# Side-chain changes in a minibinder against a DUF4065 protein

The target was a DUF4065 domain-containing protein from Alphaproteobacteria.

Target sequence: MELSRNRYGLKKEVFAMIPASFAAKHLCEISGWRLSNLQLQKLLYLADMNFVGATGERLVDEDFEAWDYGPVLPSLYHRCKSFGSKSVPDVFWGVGSIAGRPEAEMLDTAWENLKSQSPGQLVENTHWDQGAWAKRYVPGAKGVKIATGDMIEEYRRRVQ

Starting binder: DQVIKTYKKVKSNMSPEMKAKFESLFQQYLKASDDGDDEGMEKLLFEMVKVLLKFQFEYQISKLKKEKKKK

Predicted structure:
Amino acid sequence: MELSRNRYGLKKEVFAMIPASFAAKHLCEISGWRLSNLQLQKLLYLADMNFVGATGERLVDEDFEAWDYGPVLPSLYHRCKSFGSKSVPDVFWGVGSIAGRPEAEMLDTAWENLKSQSPGQLVENTHWDQGAWAKRYVPGAKGVKIATGDMIEEYRRRVQ
Amino acid sequence: DQVIKTYKKVKSNMSPEMKAKFESLFQQYLKASDDGDDEGMEKLLFEMVKVLLKFQFEYQISKLKKEKKKK
Repeated sequence: MELSRNRYGLKKEVFAMIPASFAAKHLCEISGWRLSNLQLQKLLYLADMNFVGATGERLVDEDFEAWDYGPVLPSLYHRCKSFGSKSVPDVFWGVGSIAGRPEAEMLDTAWENLKSQSPGQLVENTHWDQGAWAKRYVPGAKGVKIATGDMIEEYRRRVQ
Repeated sequence: DQVIKTYKKVKSNMSPEMKAKFESLFQQYLKASDDGDDEGMEKLLFEMVKVLLKFQFEYQISKLKKEKKKK
């Protein structure tokens, strides 16, 4: 288990994953609480796919699943689903702010570069036919996980 | 170390300004490593990743727009 604690521990500590609820709350905060459940899911996926492609480590500590409208973090979806296509209000009571932390800055970068995209453009972006979602998606199925390796391959294909 | 490998793969598509920024951060990272400055290394590593993410989002969006347009 701890074969090389300093090498494993120190490297893992630098790129620590963040809980989906903390990441989602942060996106809501920096966008002024105007994001829908759909937008949150797609922004988090695109941020995480690019982060894991660049670093080898996931940004968010939960697996995405391939659903009809793109990649989804199930725990976050269920927290936000009662609001349909409307903006998600603060359902994140008890979730602390990560503002100013390095992991949050990755989300800031994603938001600043993707904030001009409509919900439909975000879905289209995550539905890319050479992407990880497209590889795993089975119409009507839930619970089909998107593998981290597929996210890295999507990243590599996109930056070519 | 993976961050550096990624930079090497994508740098040919980066602007001179982005490459210069990344390489300046990398030199500062190397100095922090030589000095044993773990906090500085971590901060600089995240700064390097931010440069890559900004590049990646801009590049990916531009590429998607080109794929949708007719010639």

All structures and binding effects here are computed predictions that only experiments could confirm.

## 1. L53W

Predicted binding was sharply reduced by L53W, in the binder's third helix. The leucine had rested against target M106, while the tryptophan variant could not be placed on the target with confidence. The much larger ring may not have fitted the available space.

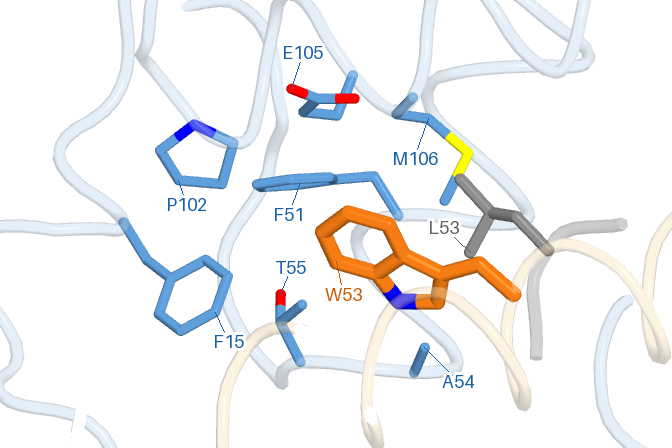
L53W near target F51 and M106, with the old side chain gray, the new one orange and target residues blue. Only one of the repeated predictions is pictured each time, with dashes for its possible hydrogen bonds; the description keeps to bonds found in a majority of the models.

## 2. K63L

K63L, toward the end of helix 3, left predicted binding essentially unchanged and was not kept. Lysine had hydrogen-bonded to the backbone of target Q160, whereas leucine only grazed target R158. That hydrogen bond appeared dispensable, at least with leucine as the replacement.

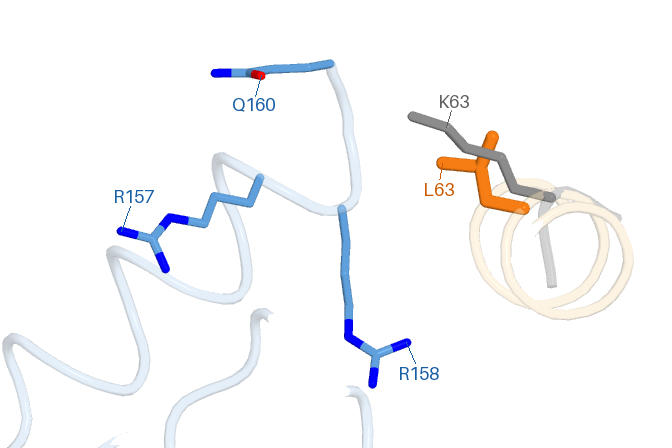
K63L beside target R157, R158 and Q160.

## 3. F46R

With F46R in helix 3, predicted binding improved, and this variant became the baseline. Phenylalanine had lain against target V14, F15, P102 and M106. Arginine still met F15 and P102 and added a salt bridge to target E105, suggesting that this site suited a long side chain with a positive tip. Elsewhere, binder E42 gained contact with target V14, while binder L45 and I61 lost target F15 and L114, respectively.

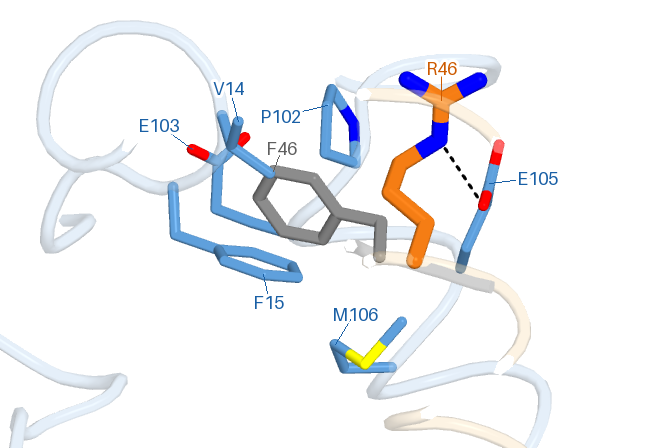
F46R among target V14, F15, P102, E105 and M106.

## 4. N13G

The helix 1 change N13G was inferior to the new baseline by the score. Asparagine had made a hydrogen bond to the backbone of target V159, and glycine held no lasting contact. The missing bond or glycine's tendency to loosen helices may have outweighed a new contact between binder Y59 and target R158.

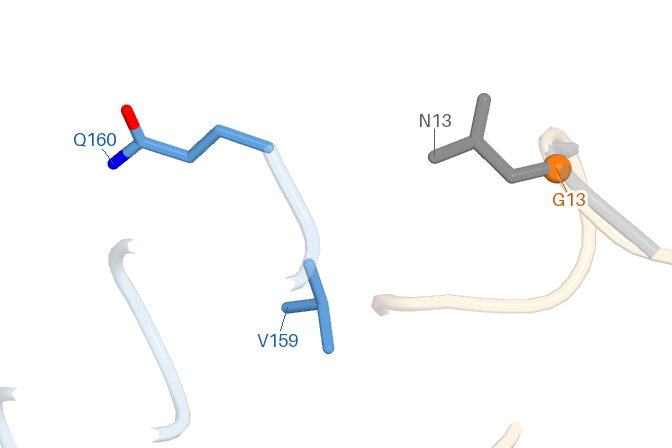
N13G next to target V159 and Q160.

## 5. R46E

Reversing the charge with R46E greatly reduced predicted binding. Arginine had paired with target E105 and leaned on target F15 and P102, but glutamate yielded no reliable bound arrangement. Repulsion from E105 would fit the order at this position: positive arginine first, neutral phenylalanine next, negative glutamate last.

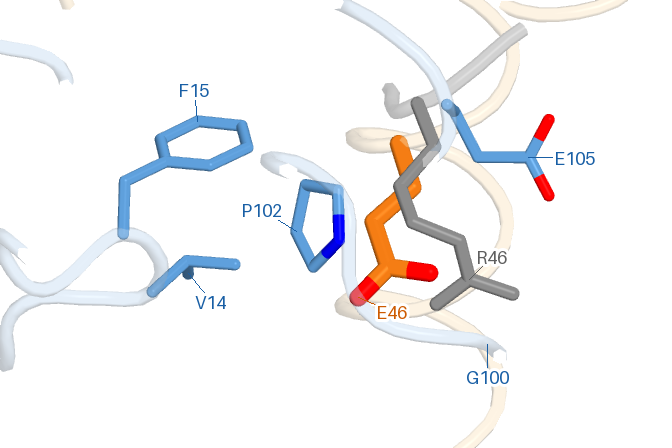
R46E with target F15, P102 and E105.

## 6. E67V

E67V, near the binder's C terminus, was far inferior by the score. Glutamate had only brushed target W128, and valine made no consistent contact, so the contacts did not explain so large a drop. Valine branches close to the backbone and is a poor helix former, which may have contributed.

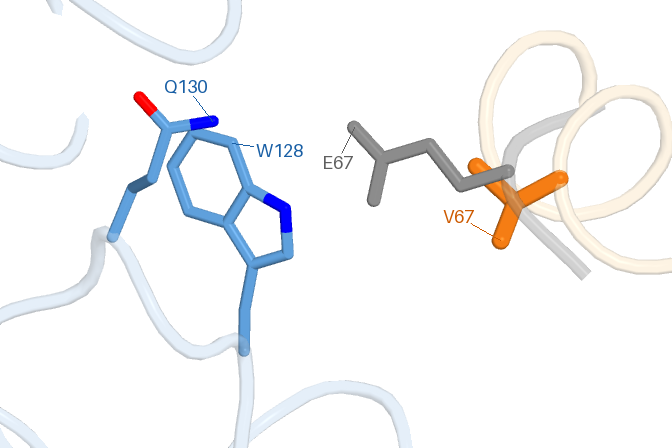
E67V near target W128 and Q130.

## 7. L64Y

Predicted binding was also heavily reduced by L64Y in helix 3. Leucine had sat against target N125, while tyrosine instead lay against target E124 and hydrogen-bonded to it. The bulkier ring may have fitted this surface poorly enough that an added hydrogen bond could not compensate.

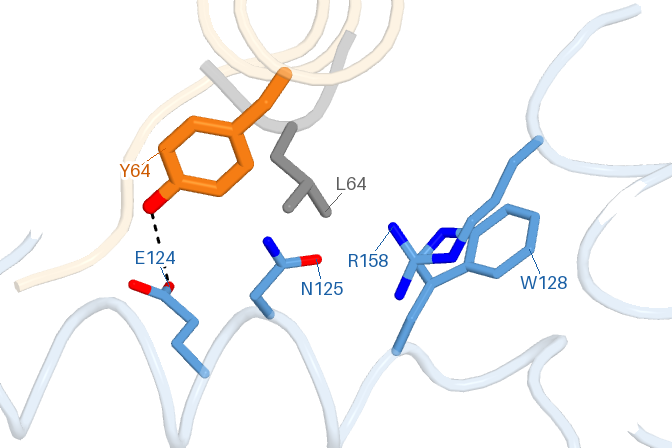
L64Y alongside target E124, N125 and W128.

## 8. K63T

K63T reduced predicted binding. Threonine gave up lysine's hydrogen bond to the backbone of target Q160 without finding a stable partner, and binder Y59 lost its packing against Q160 too. Since leucine had shed the same bond at no clear cost, the likelier causes were the Y59 shift or threonine's weaker preference for a helix.

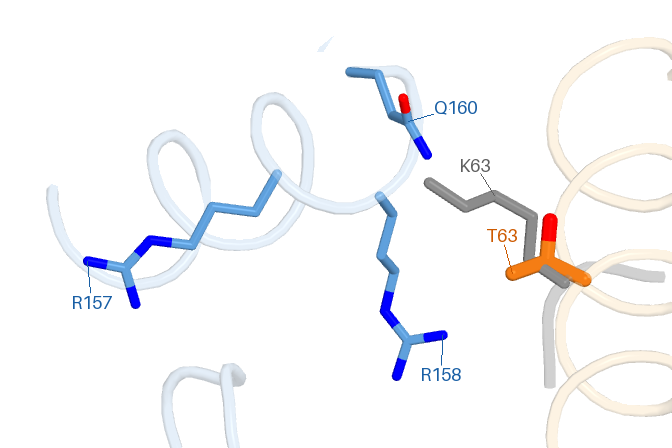
K63T with target R157, R158 and Q160.

## 9. F57I

After F57I, in helix 3, predicted binding was about the same, and the baseline retained phenylalanine. Its ring had spanned target A47, N50, T109, A110, N113 and L114, of which isoleucine reached only A110, N113 and L114. New contacts from binder L53 to target F51 and from binder K54 to target N113 may have offset the smaller footprint.

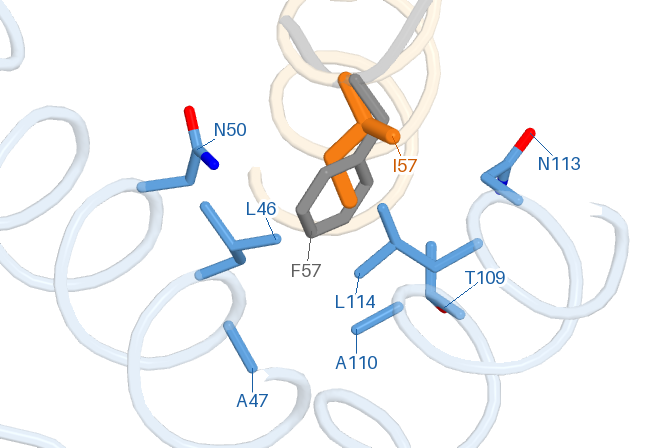
F57I amid target A47, N50, T109, A110, N113 and L114.

## 10. L64G

By the score, L64G was inferior to the baseline. Removing the side chain ended its packing against target N125. Binder V3 also lost target T55, although binder L53 gained target F51. Together with the tyrosine result, this suggested that position 64 needed a medium-sized, helix-friendly side chain.

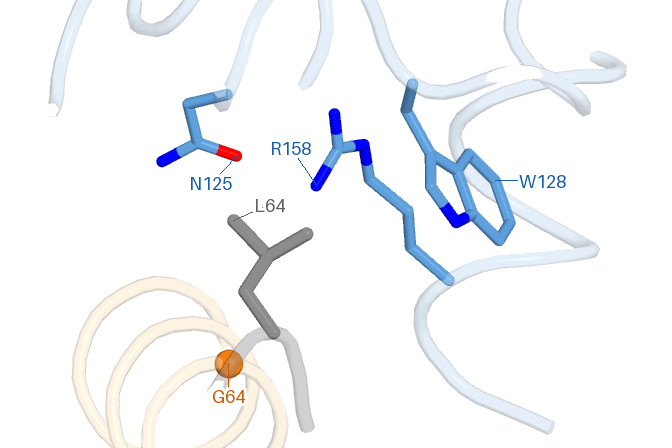
L64G near target N125, W128 and R158.

## 11. L45Y

L45Y, in helix 3, improved predicted binding and joined F46R in the baseline. Leucine had touched target V14, while tyrosine reached both V14 and F15, probably covering this hydrophobic loop more fully. Nearby, binder R46 added packing against target E105, and binder V49 lost contact with target F15.

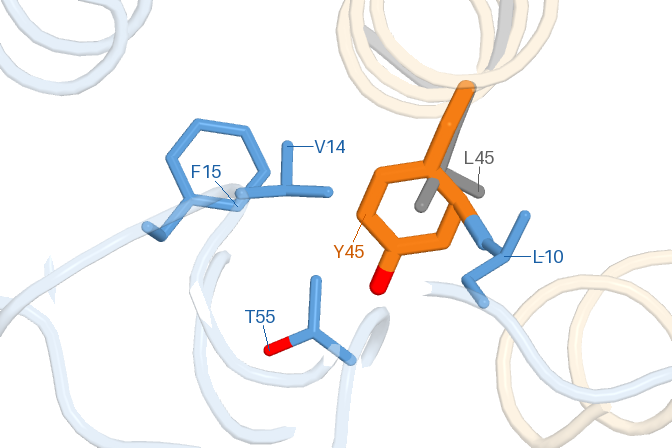
L45Y beside target L10, V14 and F15.

## 12. E67I

Against the updated baseline, E67I reduced predicted binding. Here glutamate had formed a hydrogen bond with target W128, which isoleucine merely skimmed. Both replacements at position 67 were nonpolar and branched near the backbone, so glutamate's polarity, its greater ease in a helix, or both may have mattered.

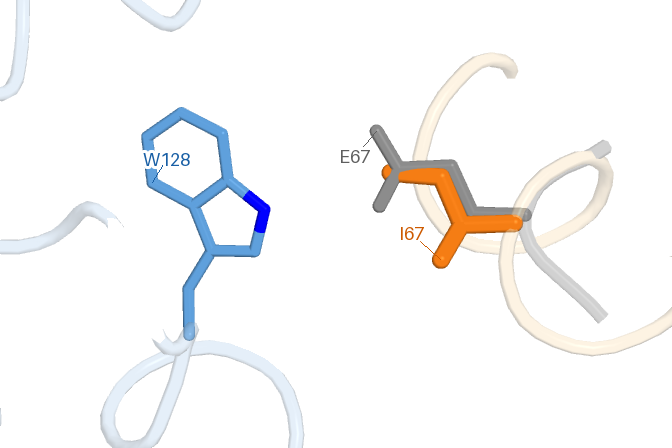
E67I next to target W128.

## 13. Q2A

Predicted binding was effectively unchanged by Q2A, at the start of helix 1, so the change was not carried forward. Alanine rested on target T55 as glutamine had, suggesting that this contact did not need a long polar side chain. Binder F57 lost contact with target A47 without an evident penalty.

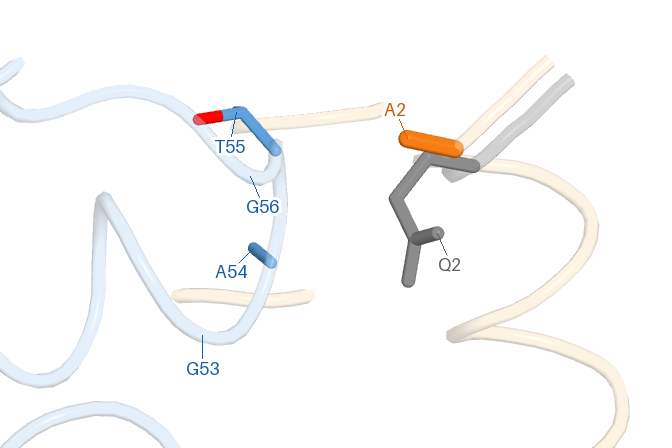
Q2A near target A54 and T55.

## 14. K50T

The helix 3 variant K50T was inferior by the score. Lysine had formed a salt bridge with target E105 and lain along target M106, whereas threonine made only glancing contact with target M106 and T109. Binder I61 also lost target Q117. The loss of charge and reach probably outweighed both a regained contact between binder V49 and target F15 and the separation of binder E47 from the similarly charged E105.

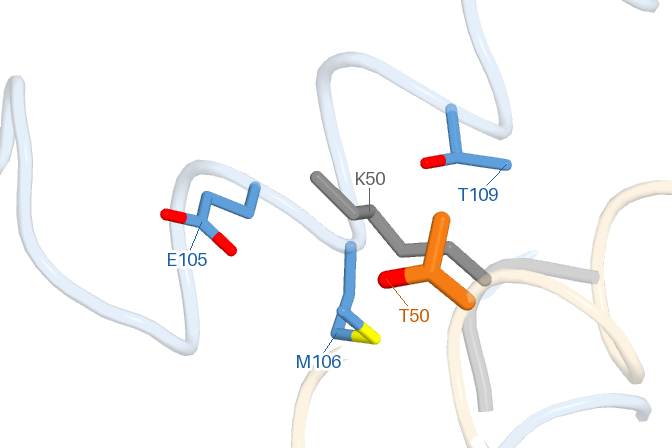
K50T with target E105, M106 and T109.

## 15. T6R + Y29M + V49L + Q56G

Together, T6R + Y29M + V49L + Q56G improved predicted binding, and all four entered the baseline. In helix 3, L49 kept valine's contacts with target F51, T55 and M106 and added target F15. In helix 2, M29 settled against target Y8, where tyrosine had scarcely reached target G9 and L10. Binder I4 and F26 also gathered around Y8, and binder S33 hydrogen-bonded to its backbone.

Other interactions disappeared. In helix 1, R6 stayed against target Y155 but lost threonine's hydrogen bonds to the backbone of target G53 and A54. It also sat near the positive target R156, which binder K9 no longer approached. G56, in helix 3, surrendered glutamine's hydrogen bond and packing with Y155 and only brushed target N50 and V159. Binder E42 and R46 lost target V14.

Broader hydrophobic packing may have outweighed these losses, but no change was tested alone, so none could be credited individually.

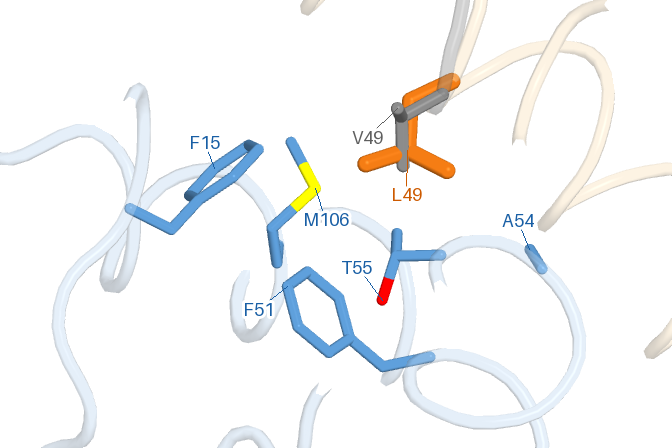
V49L among target F15, F51, T55 and M106.

## 16. Y45V

With Y45V, predicted binding was reduced, so tyrosine stayed. Its ring had covered target L10, V14 and F15, while valine had no persistent partner. Binder I4, M29 and S33 also lost their contacts with target Y8. Tyrosine had now outranked both leucine and valine, perhaps because its reach helped hold this target loop against the binder.

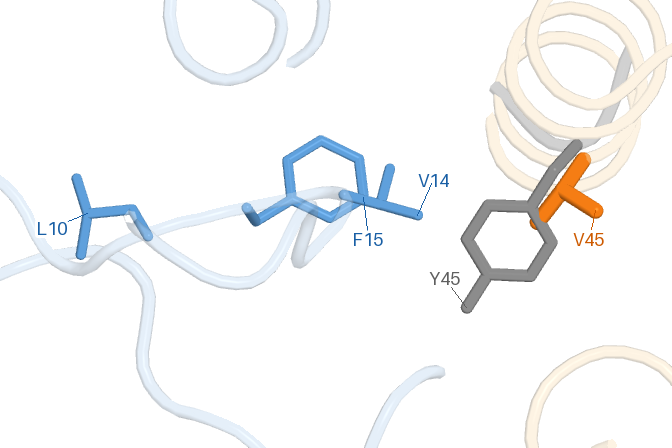
Y45V beside target L10, V14 and F15.

## What this target wants from a binder

The best design overall was variant 15, carrying T6R + Y29M + L45Y + F46R + V49L + Q56G. Its predicted binding was greatly improved over the start, and its interface was modelled with confidence.

Final binder: DQVIKRYKKVKSNMSPEMKAKFESLFQQMLKASDDGDDEGMEKLYREMLKVLLKFGFEYQISKLKKEKKKK

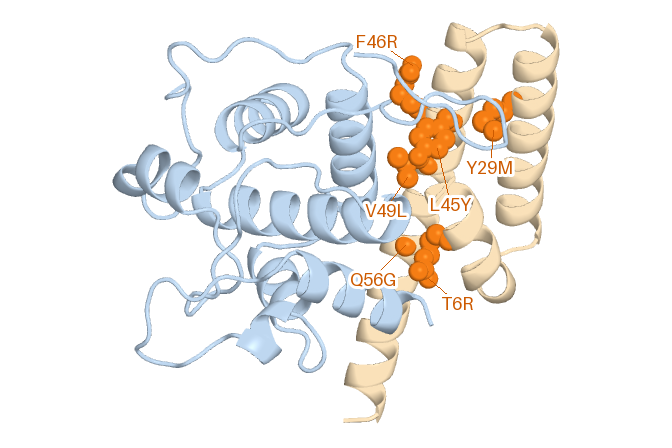
The final complex, with the target pale blue, the binder pale orange and side chains that differ from the start as orange spheres.

The predictions favored an interface carried mainly by binder helix 3. They preferred a large aromatic residue at position 45, against target L10, V14 and F15, and long, positive side chains at 46 and 50, paired with target E105. Leucine suited 53 and 64, glutamate suited 67, and 57 accepted either phenylalanine or isoleucine. On helix 1, asparagine at 13 supplied a hydrogen bond to the target backbone. Leucine at 49 and packing around target Y8 were favored only as part of a combined change.

The predictions argued against a negative charge at binder position 46, bulky rings at 53 or 64, glycine at 13 or 64, and side chains branched near the backbone at 45, 50, 63 or 67.